Nanobody design against a Desulfatibacillum sensory transduction regulator

Target, the sensory transduction regulator: MAGSWNCVRTRDLLEDLGVSIVKEDVSRGLLVASDEANAIINMVFDCDGEVLIMEQIVSVVPENNTEEFFKRVLQINREILYGAFAVDINARVLLFRATHPFDRLTKYMIESSLRGLEQAMGLFGTELARFHSAAG

Starting binder, a nanobody: QVQLQESGGGLVQPGGSLRLSCAASGSFVIIISMGWYRQAPGKQRELVAAIYIDGSTDYADSVKGRFTISRDNAKNTVYLQMNSLKPEDTAVYYCTARELLGREPYWGQGTQVTVSS

Here is the predicted structure of the unmutated complex.
């Protein structure tokens, strides 16, 4: 019940921000949304609970130089506002993740995380991608 | 809710082959991993093989070189090709899948594989 109300609220805020809803399951409290020109590609919004969870797959974790990659990601996290890079439970997928309490959730809070991902990809995306193409 | 439907189990002689299939339906977000576990009577459930969204794989040492996991992402279906089967491969084989935000994996009902003469 609370997840469905929070999901509708989140959907309305995203639409107001001009972010396209790709799909929605209100009963599970889930949304997928995109704004590809601004680096938002199938971002998942989990509305089931008291905290909005925003997650997007950024890349896979590279096969080589993994320790150096993770160190650099942690350093980059100091430069990211309103979210952070994380890895999935298997440490195979690099994610952008942000959380916001639903209590007094605002459009600004969501927008700040979206722009945080956009800025992080603009500043650091090419650098991170080089870990996949390095020949040793 | 993700639902997993296994198929392809059965009875086979030592040295034989089987191919297991598992189709996932009802997923809302991307499935980041799929795999197979097995459980023989009186034993703990153990990983057999896993395949991840990046195409990488993990295998139990006991099946390396004999089993191959593959995935059809368009169909959310995972396959386990089991060659050179041995009596110790006898078990119930369970399909598993994990969604992006999922803390716990989904499990299938299991399919019996029996290797005996």
């Amino acid at each position: 019940m609370a997840g469905s109300w929070n999901c509708v609220r989140t959907r309305d805020l995203l639409e107001d921000l001009g972010v396209s809803i790709v799909k929605e399951d209100v009963s599970r409290g889930l949304l997928v949304a995109s704004d590809e020109a601004n680096a938002i590609i199938n971002m998942v919004f989990d509305c089931d609970g008291e905290v909005l969870i925003m997650e997007q797959i950024v890349s896979v974790v590279p096969e080589n130089n993994t320790e150096e990659f993770f160190k650099r990601v942690l350093q980059i996290n100091r430069e990211i506002l309103y979210g952070a890079f994380a890895v999935d439970i298997n440490a195979r997928v690099l994610l952008f993740r942000a959380t916001h309490p639903f209590d007094r959730l605002t459009k600004y809070m969501i927008e700040s995380s979206l722009r945080g991902l956009e800025q992080a990809m603009g500043l650091f995306g090419t650098e991170l991608a080089r870990f996949h193409s390095a020949a040793g | 809710q993700v639902q997993l439907q296994e198929s392809g189990g059965g009875l086979v002689q030592p040295g034989g082959s089987l191919r297991l299939s598992c189709a996932a339906s009802g997923s809302f977000v991307i499935i980041i991993s799929m795999g197979w576990y097995r459980q023989a009577p009186g034993k703990q459930r153990e990983l057999v093989a896993a395949i991840y969204i990046d195409g990488s794989t993990d295998y139990a040492d006991s099946v390396k070189g004999r089993f191959t996991i593959s995935r059809d992402n368009a169909k959310n279906t995972v396959y386990l090709q089991m060659n050179s089967l041995k009596p110790e491969d006898t078990a119930v084989y369970y399909c598993t899948a994990r969604e992006l935000l999922g803390r716990e994996p989904y499990w299938g009902q299991g399919t019996q594989v029996t290797v005996s003469s």

The site lies mostly on the target's strands, where nonpolar Leu30, Val32, Val44, Ile57, Val93 and Leu95 sit among charged residues such as Lys23, Asp25 and Glu55. The target also contributes helical Arg28 and a loop bearing Asp88, Ile89, Asn90 and Arg92. All three binder loops, CDR1 to CDR3, reach this surface.

Numbering runs sequentially along each chain and follows no antibody scheme. Nothing here is measured experimentally: structures and binding effects alike are computed predictions. Each round edits the parent sequence, meaning the best binder so far.

Round 1. Thr57Ala/Asp58Asn/Arg98Glu. In CDR2, Thr57 has no steady contact and Asp58 forms a salt bridge with target Arg92; in CDR3, Arg98 rests on target Ile89. Against the parent sequence, the variant is predicted to bind more weakly. Asn58 loses the bridge, and Glu98 hydrogen-bonds to target Asn90 but brings negative charge near Asp88. Either electrostatic change could be responsible.

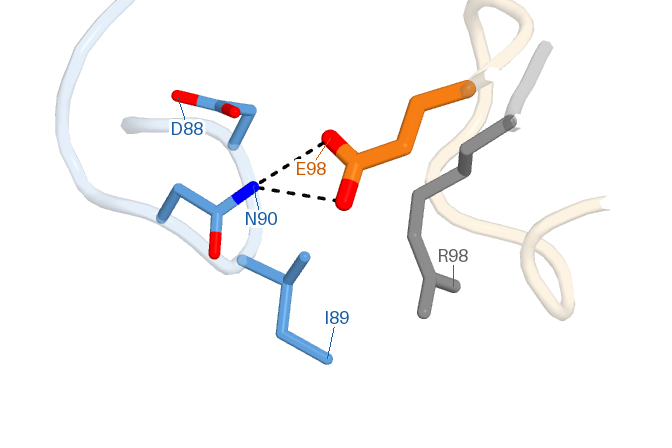
Arg98Glu beside target Asp88, Ile89 and Asn90, with the old side chain gray, the new one orange and the target blue. Dashes in these pictures mark polar contacts in a single prediction; a bond that most other predictions lack is treated as absent in the text.

Round 2. Leu100Met/Leu101Phe. In CDR3, Leu100 lies against target Ile57 and Leu95, and Leu101 against target Val44, Asp46 and Glu55. These edits would probably compromise binding. Met100 trades target Leu95 for Val44, Glu55 and Gln56, while Phe101 adds target Leu30 and Ile53. Despite that wider reach, the leucine pair may fit the surface better.

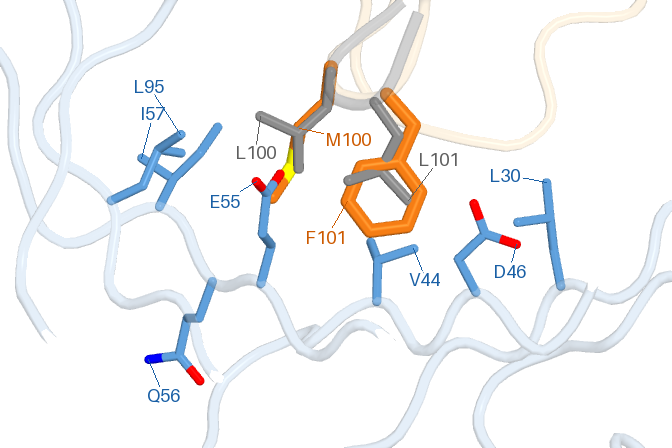
Leu100Met/Leu101Phe among target Leu30, Val44, Glu55, Ile57 and Leu95.

Round 3. Phe28Ile/Arg98Leu. Phe28 in CDR1 spreads over target Lys23 to Asp25 and Leu30 to Val32, with a backbone hydrogen bond to Lys23; Arg98 touches target Ile89. Predicted binding improves, and both edits enter the parent sequence. Ile28 keeps only the backbone bond, but binder Ser27 now hydrogen-bonds to target Asp25 and Arg28, and binder Val29 reaches target Leu30. Leu98 covers target Asp88 and Ile89. The gain may come from a reseated CDR1, from leucine's packing, or both.

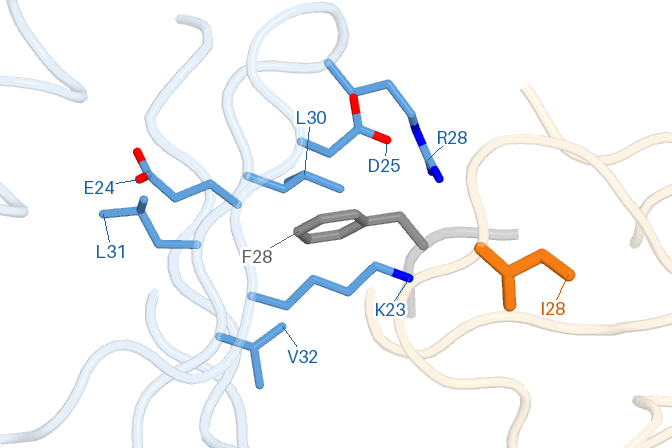
Phe28Ile with target Lys23, Asp25, Arg28, Leu30 and Val32.

Round 4. Tyr52Glu/Glu104Ile. Tyr52 in CDR2 leans on target Arg92, and Glu104 in CDR3 grazes target Ile89. The modelled variant engages the target less strongly than the parent sequence does. Glu52 forms a salt bridge with target Arg92 and touches Val60, while Ile104 finds no steady partner. The bridge may not repay the loss of an aromatic ring, though the edit at 104 could also contribute.

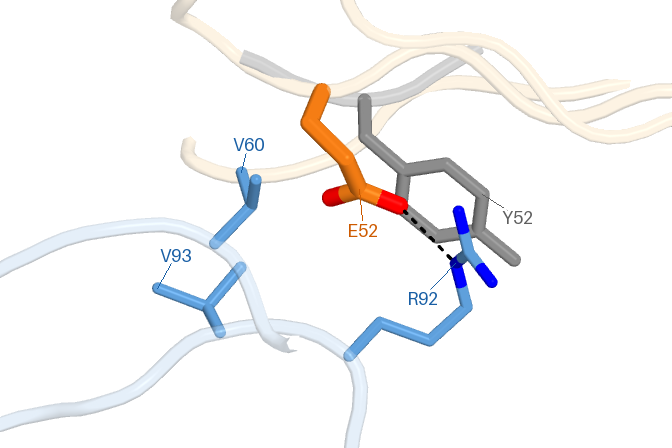
Tyr52Glu with target Val60, Arg92 and Val93.

Round 5. Val29Ile/Ile30Val/Ile32Val. In CDR1, Val29 touches target Leu30 and Val44, Ile30 touches target Val44, and Ile32 meets target Ile57, Asp88 and Val93. Computed affinity turns out higher, and all three edits carry forward. Those contacts persist, Ile29 and Val30 both add target Val32, and Ile29 gains a backbone hydrogen bond to target Lys23. Redistributing bulk among branched side chains plausibly lets the loop settle closer to the strands.

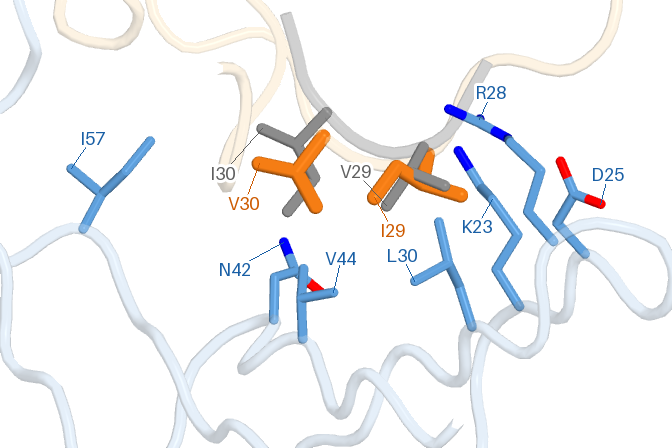
Val29Ile/Ile30Val near target Lys23, Leu30, Val44 and Ile57.

Round 6. Val32Ile/Thr57Ala/Leu98Gly. Binder Val32 sits on target Ile57, Asp88 and Val93, Thr57 skims target Glu63, and Leu98 covers target Asp88 and Ile89. Compared with the parent sequence, the variant is predicted to bind far more weakly. Ile32 retains only target Ile57, and neither Ala57 nor Gly98 holds a contact. Lost packing around the target's Asp88 loop is a likely cause.

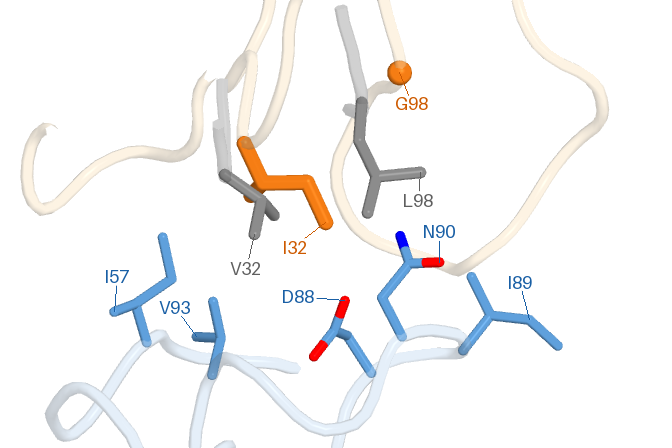
Val32Ile/Leu98Gly with target Ile57, Asp88, Ile89 and Val93.

Round 7. Ile29Tyr/Thr57Met. Ile29 nestles against target Leu30, Val32 and Val44 and bonds through its backbone to Lys23; Thr57 lies at the fringe by target Glu63. With these edits, binding would probably be severely compromised. Tyr29 hydrogen-bonds to the backbone of target Glu24 and Asp25 but gives up Val44 and the Lys23 bond. Met57 has no lasting contact. Binder Val30 and Val32 also lose some packing, suggesting that the large ring displaces CDR1.

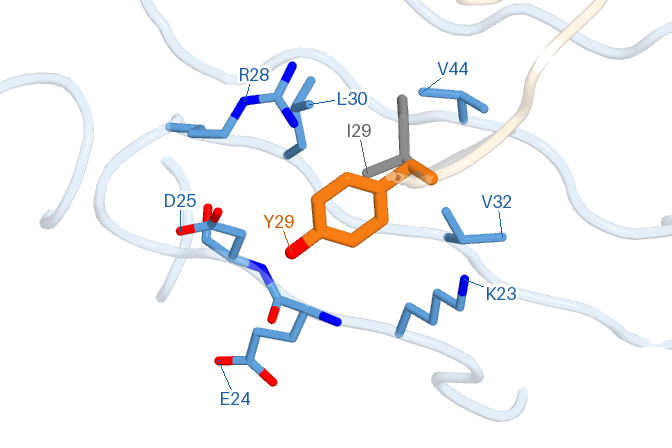
Ile29Tyr among target Lys23, Glu24, Asp25, Leu30, Val32 and Val44.

Round 8. Ser27Thr/Tyr52His/Glu104Arg. Ser27 in CDR1 hydrogen-bonds to target Asp25 and Arg28, Tyr52 now spans target Val60, Arg92 and Val93, and Glu104 brushes target Ile89. Relative to the parent sequence, predicted binding deteriorates sharply. Thr27 touches target Asp25 without bonding to it, His52 hydrogen-bonds to target Arg92 but leaves both valines, and Arg104 has no steady partner. The losses at 27 and 52 may both matter.

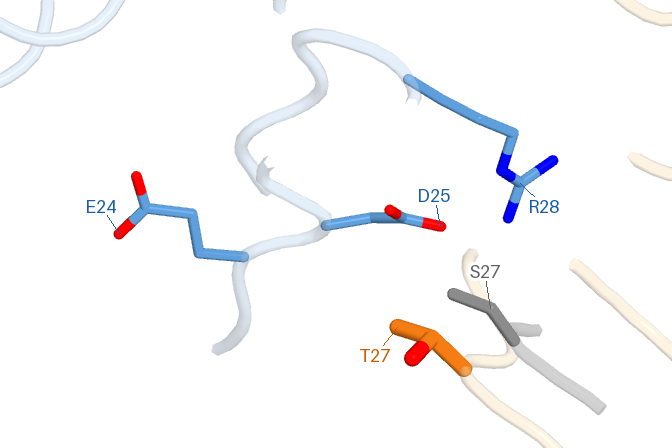
Ser27Thr with target Glu24, Asp25 and Arg28.

Round 9. Leu98Arg/Tyr106Lys. In CDR3, Leu98 covers target Asp88 and Ile89, and Tyr106 just reaches target Arg28. The variant is expected to engage the target less strongly than the parent sequence. Arg98 keeps only target Ile89, forming no salt bridge with Asp88, and Lys106 holds no contact. Binder Leu101 also loses a backbone hydrogen bond to target Glu55. As in round 3, leucine seems to suit position 98 better than arginine, but neither round isolates it.

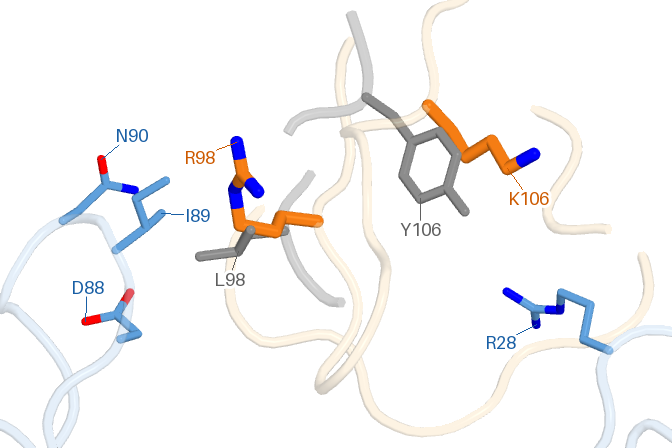
Leu98Arg/Tyr106Lys with target Arg28, Asp88, Ile89 and Asn90.

Round 10. Ile28Phe/Val30Asn. Ile28 makes a backbone bond to target Lys23, and Val30 rests on target Val32 and Val44. Predicted affinity comes out much lower. Phe28 keeps the bond without recovering its original packing. Asn30 hydrogen-bonds to the backbone of target Asn42 and stays on Val44, but loses Val32. Placing a polar amide on this nonpolar patch is probably costly.

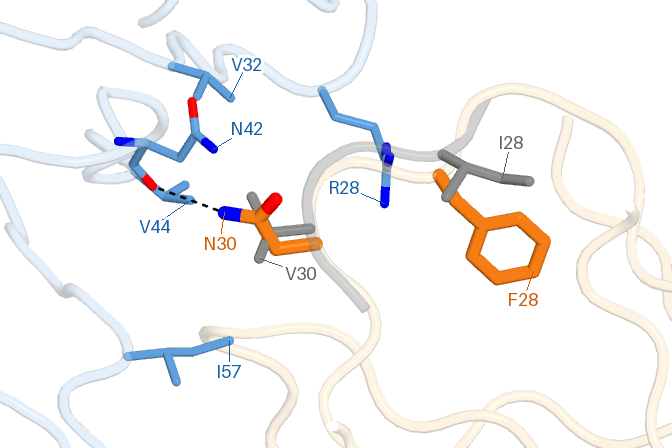
Ile28Phe/Val30Asn near target Arg28, Val32, Asn42 and Val44.

Round 11. Ser27Tyr/Tyr52Glu. Ser27 bonds to target Asp25 and Arg28, while Tyr52 lies across target Val60, Arg92 and Val93. Set against the parent sequence, the variant is computed to bind far more weakly. It cannot be placed reliably on the target, so there are no new contacts to explain the result.

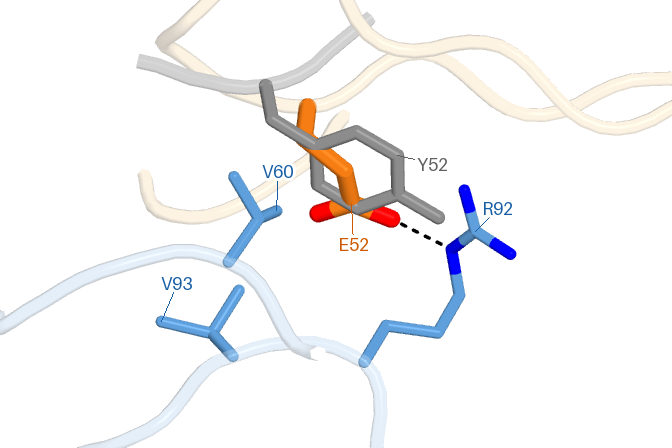
Tyr52Glu shown with target Val60, Arg92 and Val93.

Round 12. Ser27Ile/Arg103Ile. Ser27 holds target Asp25 and Arg28, and Arg103 in CDR3 grazes target Ile89. Making these edits would probably weaken binding. Ile103 settles on target Ile89, but Ile27 loses serine's bonds and only skims target Lys23. Binder Ile28 and Ile29 lose their backbone bonds to that lysine, suggesting that serine helps keep CDR1 aligned.

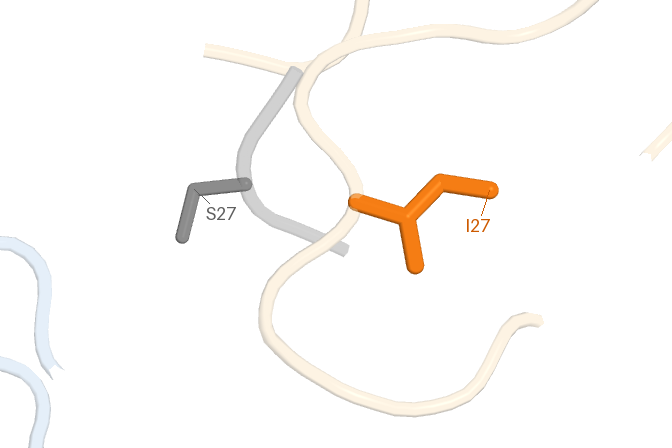
Ser27Ile, with the old binder laid onto the new pose and no target residue close enough to draw.

Round 13. Thr57Ala/Gly102Ala. Thr57 in CDR2 only brushes target Glu63, as Gly102 in CDR3 does target Ile89. Predicted binding improves, and the variant becomes the parent sequence. Both alanines make the same marginal contacts as before, so the interface does not explain the gain. Replacing glycine might stiffen CDR3, but neither edit is tested alone.

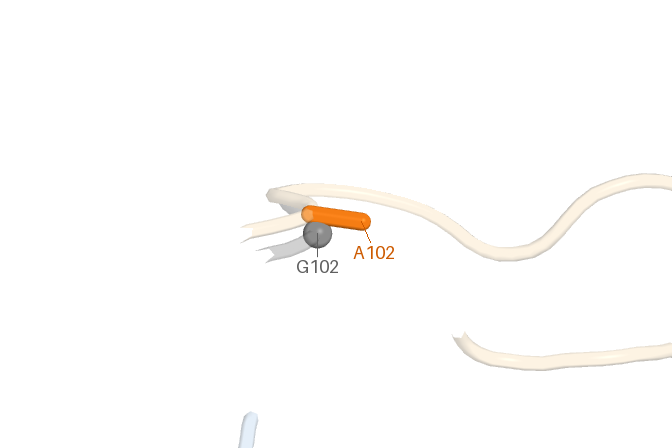
Gly102Ala, with no target residue near enough to draw.

Round 14. Val30Ala/Tyr52Thr. Val30 meets target Val32 and Val44, and Tyr52 covers target Val60, Arg92 and Val93. The modelled variant engages the target far less strongly than the parent sequence. Ala30 makes no steady contact, Thr52 reaches only target Val93, and binder Ile29 loses its bond to target Lys23. Both replacements appear too short to fill their sites.

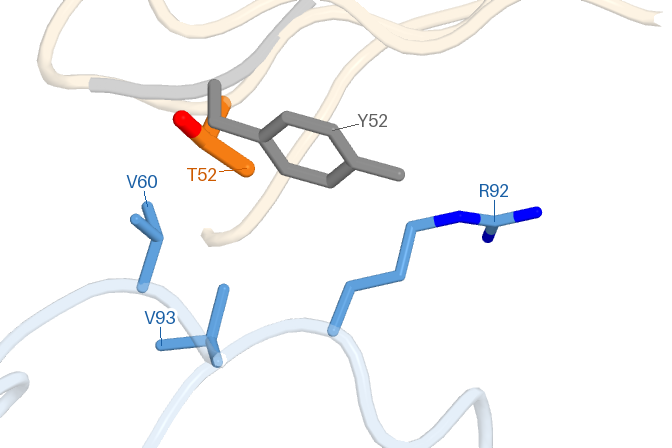
Tyr52Thr with target Val60, Arg92 and Val93.

Round 15. Ser27Thr/Leu98Tyr. Ser27 hydrogen-bonds to target Asp25 and Arg28, and Leu98 lies on target Asp88 and Ile89. Computed affinity ends up lower. Thr27 again keeps the backbone bond to target Arg28 while losing the bond to Asp25, and Tyr98 touches only target Ile89. Threonine's methyl may misdirect its hydroxyl, and the ring may fit the target loop less well than leucine.

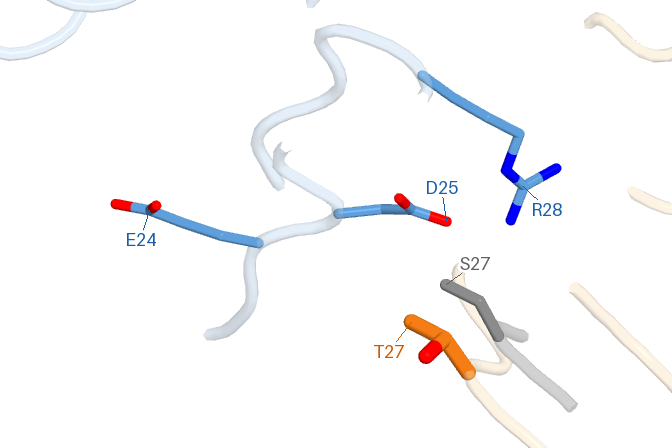
Ser27Thr beside target Glu24, Asp25 and Arg28.

Round 16. Ile31Phe/Tyr52Asp. Ile31 in CDR1 skims target Ile57, and Tyr52 spans target Val60, Arg92 and Val93. Versus the parent sequence, the variant is predicted to bind more weakly. Phe31 finds no steady partner, and Asp52 forms a salt bridge with target Arg92 but leaves the valines. Binder Ser27 and Ile28 lose their hydrogen bonds. Charge pairing again seems a poor substitute for tyrosine, although the disturbance in CDR1 may contribute.

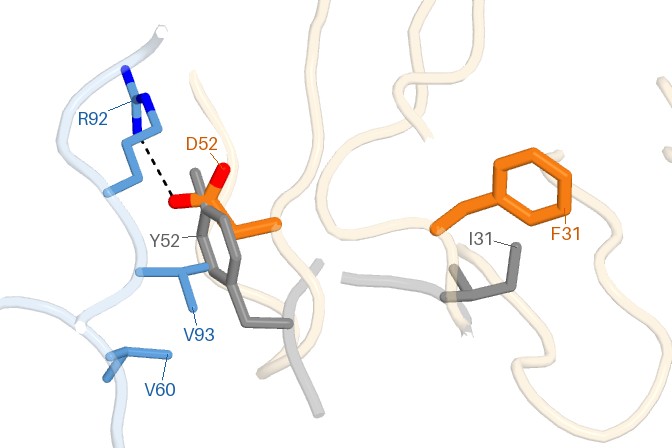
Ile31Phe/Tyr52Asp with target Val60, Arg92 and Val93.

Round 17. Ser56Thr/Leu100Gly/Arg103Ser. Ser56 in CDR2 grazes target Val60 and Arg103 grazes target Ile89, while Leu100 sits among target Val44, Glu55, Gln56 and Leu95. These edits would probably impair binding greatly. No dependable bound arrangement emerges. Removing the well-packed leucine is the likeliest cause, an inference resting only on the parent sequence's contacts.

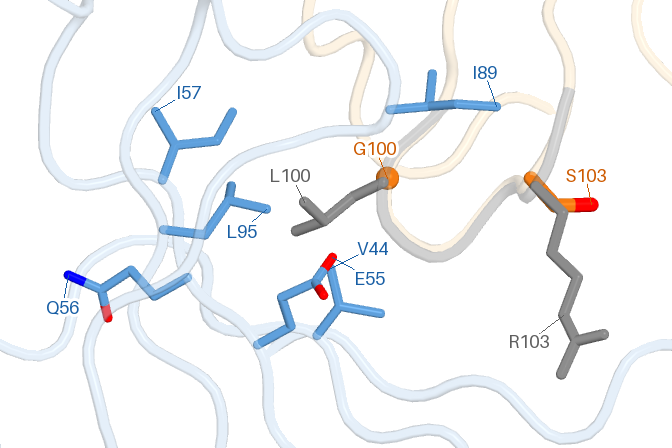
Leu100Gly/Arg103Ser with target Val44, Glu55, Gln56, Ile89 and Leu95.

Round 18. Val32Ile/Ile53Thr/Leu98Gly. Binder Val32 touches target Ile57, Asp88 and Val93, Ile53 in CDR2 rests on target Ile57, and Leu98 covers target Asp88 and Ile89. Relative to the parent sequence, predicted binding deteriorates. Ile32 loses target Val93, Thr53 only brushes target Ile57 and Val60, and Gly98 has no steady contact. As in round 6, thinner nonpolar packing is a plausible reason.

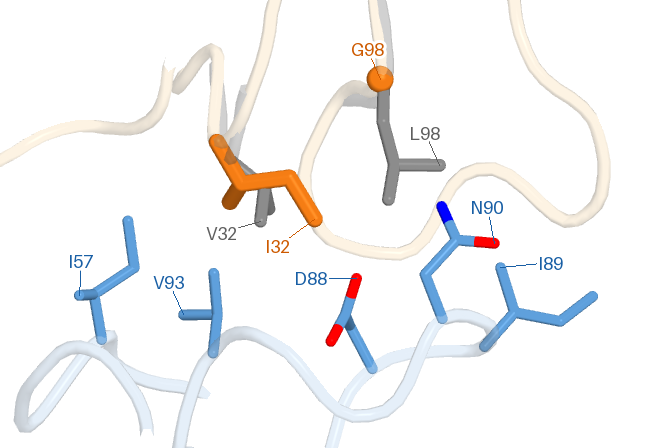
Val32Ile/Leu98Gly near target Ile57, Asp88, Ile89 and Val93.

The best design overall comes from round 13 and carries Phe28Ile/Val29Ile/Ile30Val/Ile32Val/Thr57Ala/Arg98Leu/Gly102Ala. It is predicted to bind far better than the starting nanobody, and its interface is modelled with confidence.

Final binder: QVQLQESGGGLVQPGGSLRLSCAASGSIIVIVSMGWYRQAPGKQRELVAAIYIDGSADYADSVKGRFTISRDNAKNTVYLQMNSLKPEDTAVYYCTALELLAREPYWGQGTQVTVSS

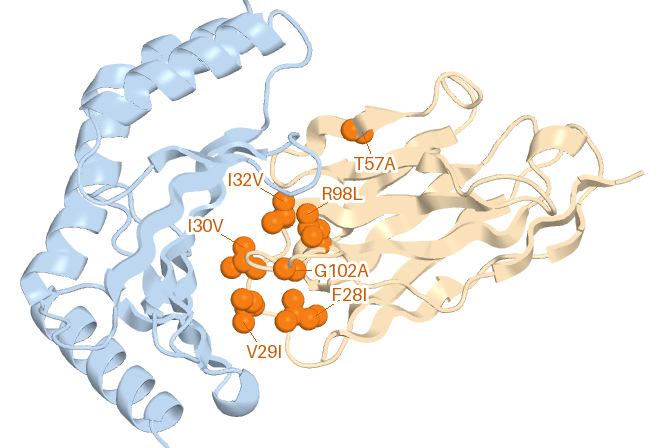
The whole final complex, with the target pale blue, the binder pale orange and side chains that differ from the start as orange spheres.

For this target, the predictions favor a CDR1 built from branched nonpolar side chains and held by hydrogen bonds. Binder Ser27 bonds to target Asp25 and Arg28, and Ile28 and Ile29 make backbone bonds to target Lys23. Binder Ile29, Val30 and Val32 together cover the target's Leu30, Val32, Val44, Ile57 and Val93.

In CDR2, they favor Tyr52 lying across target Val60, Arg92 and Val93, with binder Asp58 supplying the salt bridge to that arginine. In CDR3, they favor leucine at 98 against target Asp88 and Ile89, and leucines at 100 and 101 over target Val44 and Glu55. Binder Glu99 pairs with target Arg28 but is never varied. Alanines at 57 and 102 are favored as a pair, without an evident contact to account for it.

The predictions disfavor variants that replace binder Ser27 or Tyr52, put tyrosine at 29, make 30 polar or tiny, or strip 98 or 100 to glycine. Because the edits always come in groups, each of these preferences is an inference. A new salt bridge or hydrogen bond repeatedly appears in variants with weaker predicted binding, so it seems a poor trade when it costs close nonpolar packing.